Scientist: A histidine on one strand of the target, the phosphatase NudJ from Pseudomonadota, lies against a tryptophan from our minibinder's first helix. These are the two chains.

Target: MWQPHITVAAVIEYQGSFLLVSDNTSRGVMLNQPAGHLEPNEDLIAAVIREVKEESSMDFRPEKIVGMYLYHPNPEQTYLRICFTGSLLDYTKTPCPAQDDDGVIAANWFDLATIRKRASEHRSQLVIQCIDDYLNGQLYPLSMLHNIVPNYMLKVD

Starting binder: ERDDDVDDDDEWQLRQAARALRRRLAERGMSEEDAQQLIKRLVDAGKNGRYDAEAMRQLQRMLGGDPANAALIRRLEELLRKYRRRHQ

Folding the sequences together gives this model.
């Protein structure tokens, strides 16, 4: 059964640099925002906080939405990325993956010039698109997101 | 454009599902090491067209009573079937 992939990502800037993760791929190590799939029964804001923590060990506070991005890397795959921006609770921490797996192998701060120069190392077109939209001031309020809790998830009286 | 892009997306999707299931197992009291080995057994077997019934029974025993966790298990199974179709 074909289904689109709903993903979350974060553009996080500090003093002109952006937090990116290094993802191990068959094409080599590729740069991406901290990002991953929405899980069953998970709120979108909870999902992006979780992904930033898992992939970078950073405690992210989402503040705005940069955009929603529909991306078809091939005819059989569709991603909908909800991209957030915001702040970190503690900028003195060194980013690093919190999990020991073969996927995300590093997290680092990159200045914009370096990100543009290493375009062939971007995991997808979304990496630079989300950064450019953020830098151009494309920001939407979190209040556009509504987590509707259905009756089956509520406690019974 | 490149076939490697499709393969990397399949791997990324599998890693995401596996990570989610490992976390759910840890929430149910399984050690991180045991959860990693259980999920690795399922993924390695599934990529090669095999069904590890013992590992699946253990996964279902730990997680199968909760609909959200059952949905994650089904997602992993679908991703493994998709992987096999593309990498046969």
């Amino acid at each position: 059964m074909w289904q689109p992939h709903i993903t979350v990502a974060a553009v996080i800037e500090y003093q002109g640099s952006f937090l990116l993760v290094s993802d191990n791929t068959s094409r080599g190590v590729m740069l991406n925002q901290p990002a991953g799939h929405l899980e069953p029964n998970e709120d979108l804001i909870a999902a992006v906080i979780r992904e930033v923590k898992e992939e970078s060990s950073m405690d992210f506070r989402p503040e705005k939405i940069v955009g929603m991005y529909l991306y078809h890397p091939n005819p059989e795959q569709t991603y909908l990325r909800i991209c957030f921006t915001g702040s970190l609770l503690d900028y003195t921490k060194t980013p690093c993956p919190a999990q020991d797996d073969d996927g995300v192998i590093a997290a680092n701060w990159f200045d914009l010039a370096t990100i543009r120069k290493r375009a062939s190392e971007h995991r997808s077109q979304l990496v630079i698109q989300c950064i450019d939209d953020y830098l151009n001031g494309q920001l939407y309020p979190l209040s556009m997101l509504h987590n509707i809790v259905p009756n089956y998830m509520l406690k019974v009286d | 454009e490149r076939d490697d892009d499709v393969d990397d997306d399949d791997e990324w999707q599998l890693r995401q599902a596996a990570r989610a299931l490992r976390r759910r197992l840890a929430e149910r009291g399984m050690s991180e090491e045991d959860a990693q080995q259980l999920i690795k057994r399922l993924v390695d077997a599934g990529k090669n067209g095999r069904y590890d019934a013992e590992a699946m029974r253990q996964l279902q025993r730990m997680l199968g009573g909760d609909p959200a966790n059952a949905a994650l298990i089904r997602r992993l199974e679908e991703l493994l079937r998709k992987y096999r179709r593309r990498h046969q």

Colleague: That is target H37, with acidic residues to one side and Y79 and R123 to the other. Every structure and binding outcome we discuss is a computational prediction, not a measurement. Each step edits the template, meaning the best binder so far.

Scientist: Is binding to the target enhanced by the D8W, K82S variant?

Colleague: No, predicted binding is essentially unaltered, so the template stays. In the first helix, binder D8 hydrogen-bonds to target S26 and forms a salt bridge with R27. W8 instead rests against target T25, R27, M30 and R123, perhaps trading polar bonds for buried surface. Binder K82, in the fourth helix, only grazes the target, and serine loses that touch.

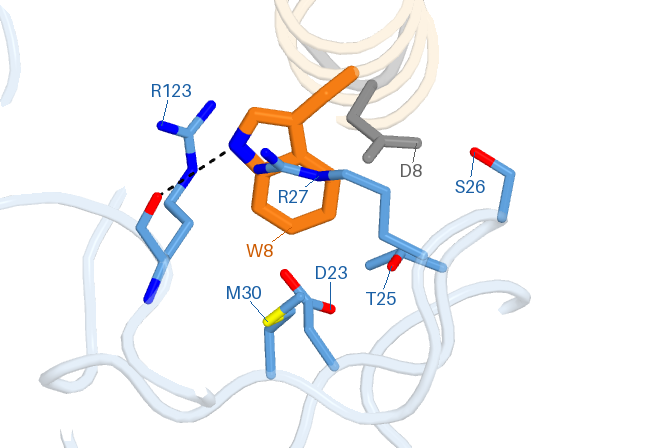
D8W near target S26, R27, M30 and R123, with the old side chain gray, the new one orange and target residues blue. In every panel, a dashed line is a polar contact in that particular model; a bond that most other predictions lack is treated as absent in the text.

Scientist: Quick sanity check on W12T with R23K: gain, loss, or wash?

Colleague: A large predicted loss, with no reliable binding pose. Binder W12 covers target T7, G36, H37 and Y79, while binder R23 pairs with target E39 and E54. Threonine is much smaller than tryptophan, and lysine keeps the charge but lacks arginine's broad hydrogen-bonding tip. Either edit could be responsible.

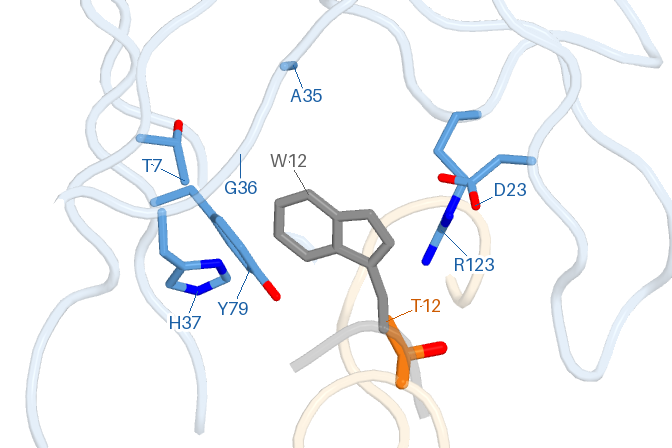
W12T beside target T7, G36, H37 and Y79.

Scientist: Is A20F a gain-of-affinity substitution?

Colleague: No, predicted affinity drops sharply, and the pose becomes uncertain. Binder A20 sits against target E39. I infer that there is room for a methyl group there, but not a phenyl ring.

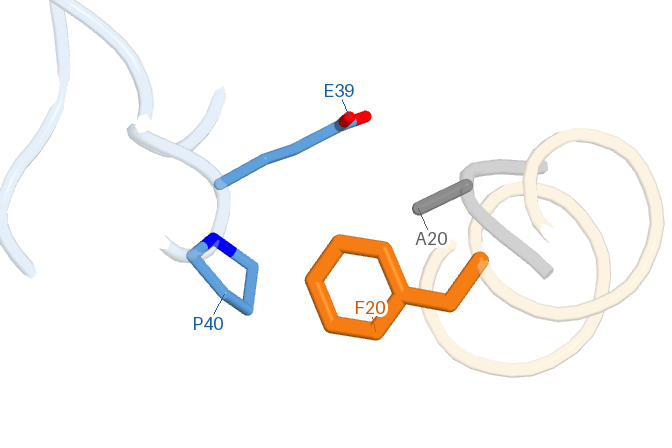
A20F beside target E39 and P40.

Scientist: Does R23V enhance binding?

Colleague: No, modelled binding is greatly diminished, with no dependable pose. Valine is short and uncharged, so it cannot replace the salt bridges to target E39 and E54. Those apparently outweigh any repulsion between the binder's arginine and nearby target R50.

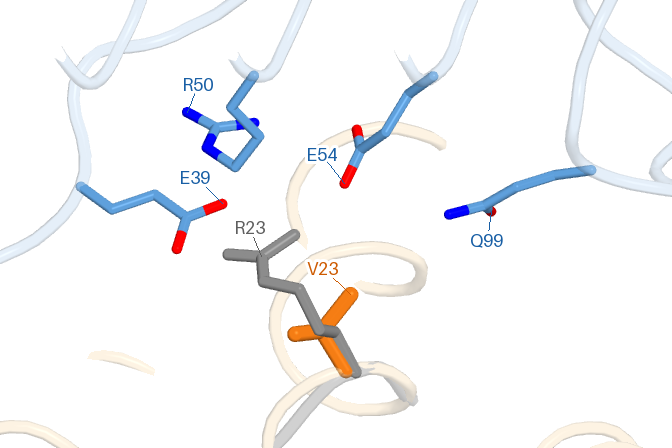
R23V laid onto the template's pose, near target E39, R50 and E54.

Scientist: And R15N: gain, loss, or wash?

Colleague: A predicted gain, making this the template. Binder R15 pairs with target D23 and touches D102 and G103, whereas asparagine keeps only G103. Elsewhere, binder Q16 gains a hydrogen bond to target E55, while binder D5 and V6 lose their contacts. A compact, neutral residue may let the helix settle better, though the contacts don't clearly explain the gain.

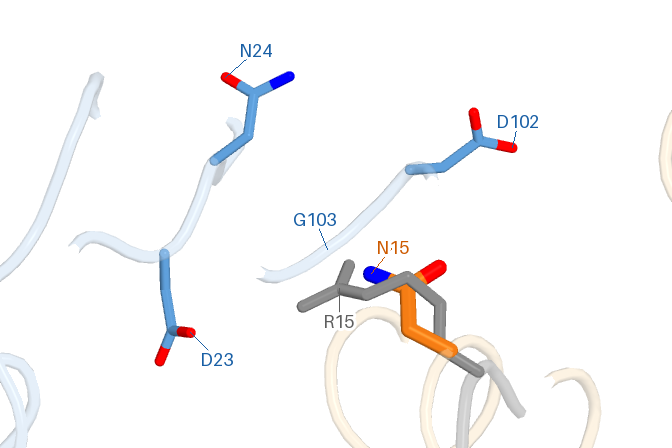
R15N near target D23, D102 and G103.

Scientist: Do R23Y and R24D together raise affinity?

Colleague: No, they greatly reduce predicted affinity and leave the placement uncertain. Both binder arginines pair with target E39, and R23 also reaches E54. Removing both positive charges and adding a negative one probably suits this acidic patch poorly.

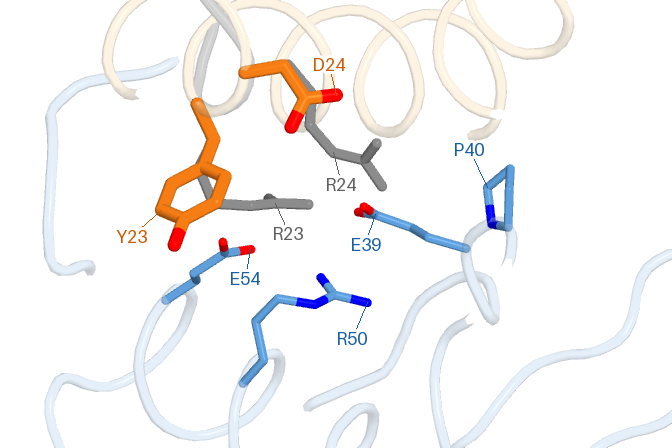
R23Y and R24D laid onto the template's pose, near target E39, R50 and E54.

Scientist: Is binding enhanced by D5S?

Colleague: No, it is essentially unaltered in the prediction, and the edit is not kept. Neither aspartate nor serine makes a persistent target contact here, near the start of the first helix.

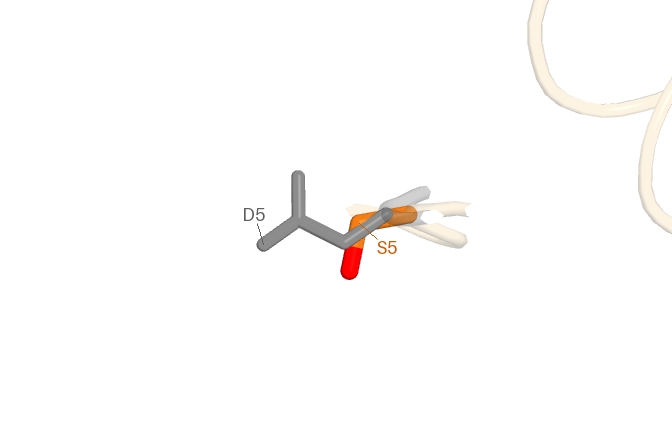
D5S, with no target residue close enough to be drawn.

Scientist: Quick check on W12E with R24M: gain, loss, or wash?

Colleague: A heavy predicted loss, with no trustworthy pose. Glutamate replaces the binder ring that lies across target G36, H37 and Y79, while methionine cannot form binder R24's salt bridge to target E39. Burying a charge in the ring's place could be costly, but the two effects can't be separated.

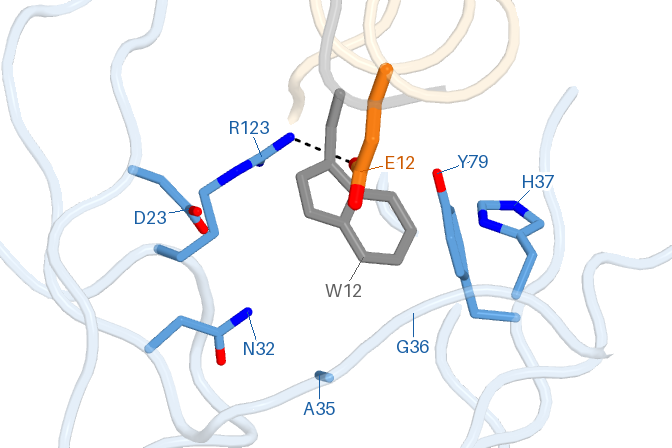
W12E beside target G36, H37, Y79 and R123.

Scientist: Is D9E a gain-of-affinity substitution?

Colleague: Yes, predicted affinity improves, and the edit joins the template. Binder D9 already touches target P73 and Y79 and pairs with R123. Glutamate keeps all that, contacts target Q77 and hydrogen-bonds to Y79. Its extra methylene seems to give the acid a more useful reach.

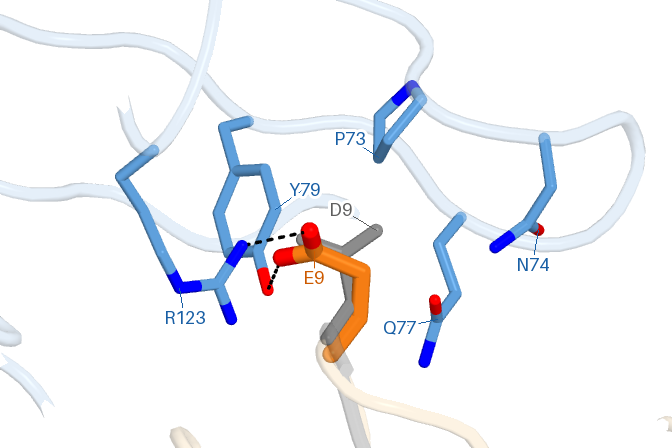
D9E among target P73, Q77, Y79 and R123.

Scientist: Does the Q16H, L72A variant enhance binding?

Colleague: No, predicted binding is diminished. Histidine keeps binder Q16's hydrogen bond to target E55, but its backbone partner shifts from target H37 to A35. In the fourth helix, alanine only brushes target P40, which leucine rests against, and binder A68 loses that contact too. Either the shifted bond or the thinner packing might explain it.

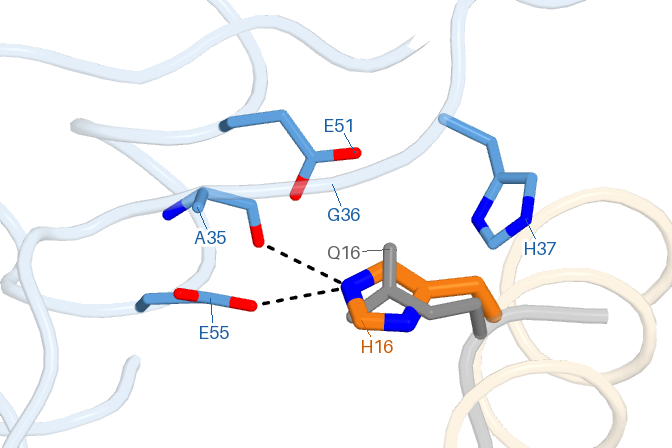
Q16H near target A35, G36, H37 and E55.

Scientist: D5S with D8E: gain, loss, or wash?

Colleague: A predicted gain, and both edits enter the template. Binder S5 now hydrogen-bonds to target N74 and the backbone of P73, where D5 had no lasting contact. Binder E8 gives up the hydrogen bonds to target S26 and R123, but lies along R27 and keeps that salt bridge. D5S alone made no difference on an earlier template, so the serine may depend on its neighbors, but neither edit can claim the gain alone.

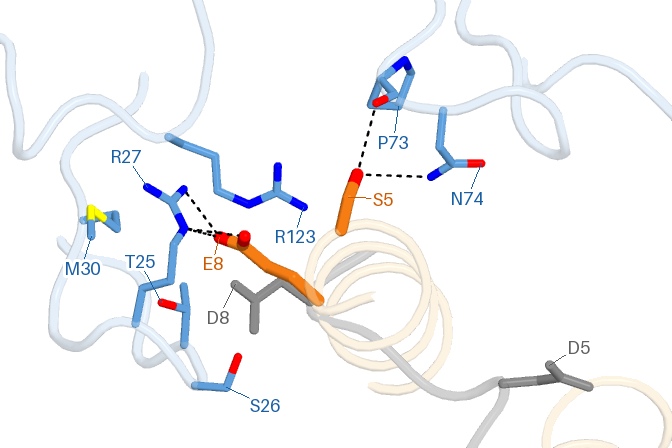
D8E and D5S near target S26, R27, P73 and N74.

Scientist: Does E9R improve affinity?

Colleague: No, computed affinity falls steeply. Arginine still touches target P73, Q77 and Y79, but loses the hydrogen bond to Y79 and the salt bridge to R123. Binder R19 also loses target D101. A positive charge facing target R123 probably turns attraction into repulsion.

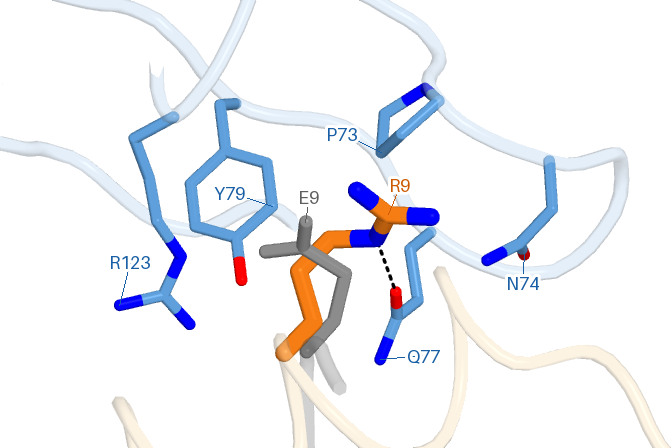
E9R among target P73, Q77, Y79 and R123.

Scientist: Is binding enhanced by R19E with E32R?

Colleague: No, predicted binding is severely diminished, with no credible pose. Binder R19 pairs with target E51, E54, E55 and D101, so a glutamate there would face like charges. Binder E32, in the second helix, merely skims target Q99. I suspect R19E, though it isn't isolated.

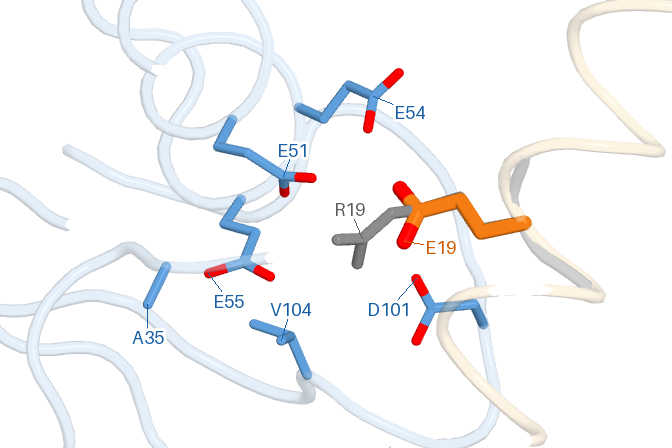
R19E laid onto the template's pose, near target E51, E54, E55 and D101.

Scientist: Quick check on E32P: gain, loss, or wash?

Colleague: A predicted wash, so the template is unchanged. Proline loses the faint touch on target Q99, which suggests that contact contributes little.

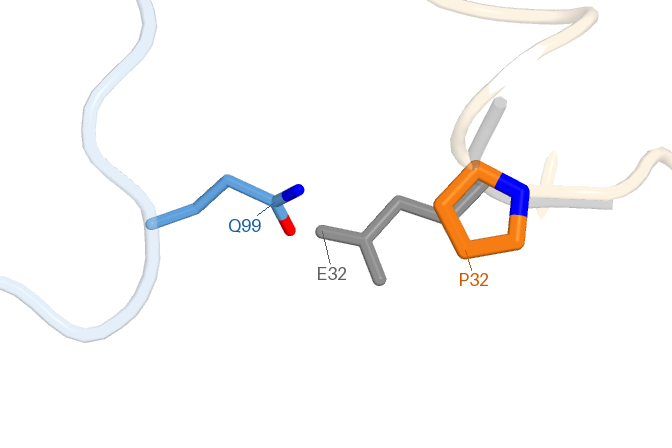
E32P near target Q99.

Scientist: Is N15D a gain-of-affinity substitution?

Colleague: No, it reduces predicted affinity. Both side chains touch target G103 and are similar in size, but aspartate brings a negative charge near target D102. Repulsion is a plausible reason, and new hydrogen bonds from binder D7 and E11 evidently don't compensate.

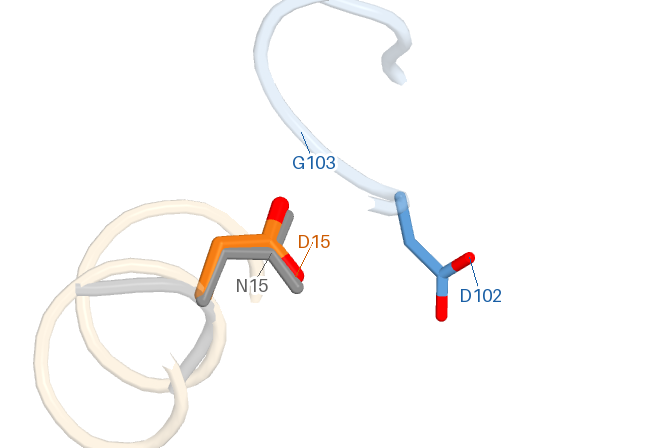
N15D beside target D102 and G103.

Scientist: Does E9D enhance binding?

Colleague: No, modelled binding is greatly diminished. Aspartate keeps the bonds to target Y79 and R123 but loses contact with Q77, and binder V6 leaves target N74. That fits a preference for glutamate's reach, although such modest changes don't explain so large a drop.

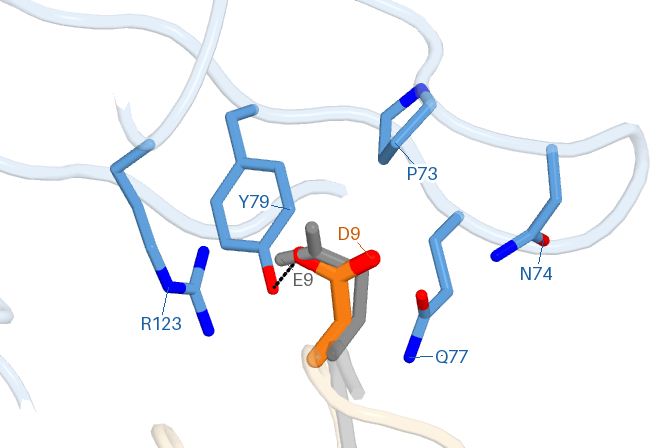
E9D among target P73, Q77, Y79 and R123.

Scientist: R19Y with L72M: gain, loss, or wash?

Colleague: A large predicted loss, and the pose is unresolved. Tyrosine cannot form binder R19's salt bridges with the target's acidic cluster, while methionine keeps a hydrophobic side chain where leucine meets target P40. The missing charge is the likelier cause, but again the edits come together.

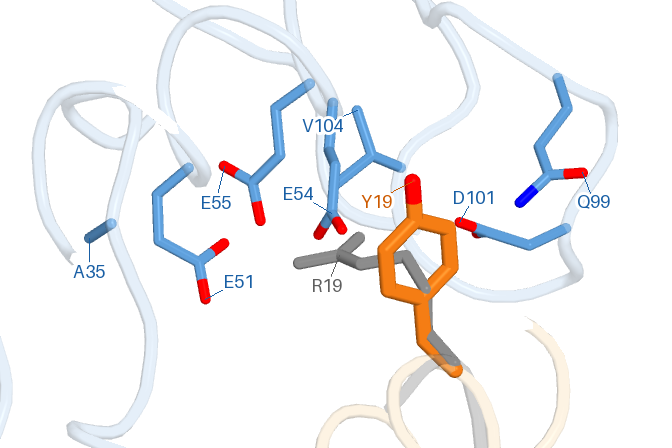
R19Y laid onto the template's pose, near target E51, E54, E55 and D101.

Scientist: Does R23A raise affinity?

Colleague: No, predicted affinity is far lower, with no reliable pose. Alanine removes the salt bridges to target E39 and E54 and the contact with R50. It adds no bulk, so the likely trouble is what the arginine no longer supplies.

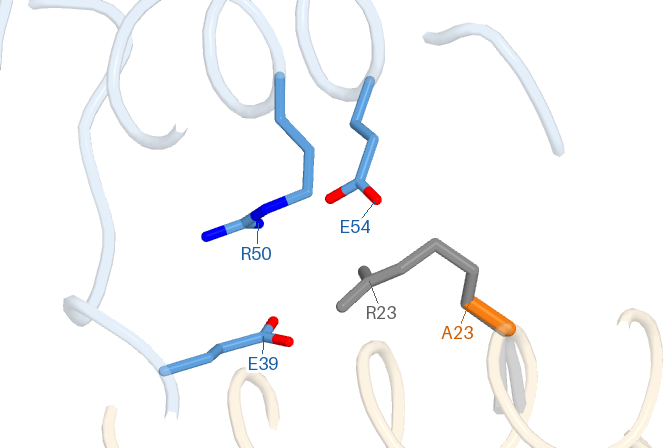
R23A laid onto the template's pose, near target E39, R50 and E54.

Scientist: Which design comes out best overall?

Colleague: The one carrying D5S, D8E, D9E and R15N. It is predicted to bind far better than the start, with a confidently modelled interface.

Final binder: ERDDSVDEEDEWQLNQAARALRRRLAERGMSEEDAQQLIKRLVDAGKNGRYDAEAMRQLQRMLGGDPANAALIRRLEELLRKYRRRHQ

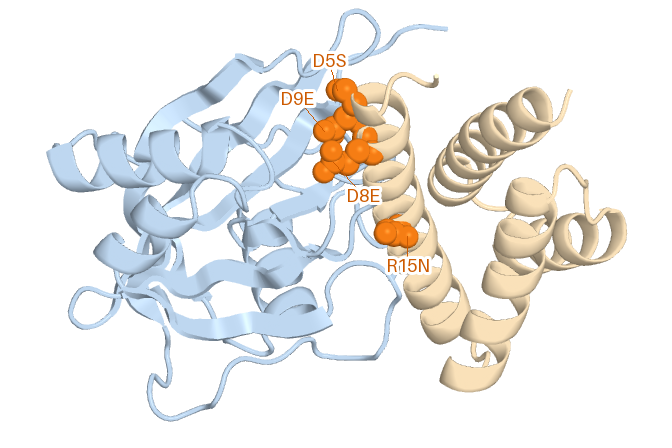
The final complex, with the target pale blue, the binder pale orange and side chains that differ from the start as orange spheres.

Scientist: So what does this target want from a binder?

Colleague: The predictions favor a helix whose charges mirror the site. At one end, binder E9 meets target Y79 and R123, and E8 pairs with target R27, alongside a serine at binder position 5. At the other, binder R19, R23 and R24 face the target's acids. Between them, binder W12 and Q16 lie against target H37, while L72 reaches target P40 from the fourth helix. The evidence is firmest for glutamate at 9, neutral asparagine at 15, small alanine at 20 and arginine at 23, since positions 5 and 8 help only in combination here, and 12, 16, 19, 24 and 72 change only in pairs. The predictions argue against shortening or reversing the acid at 9, adding an acid at 15, crowding 20, or stripping the positive charges that face the acidic patch.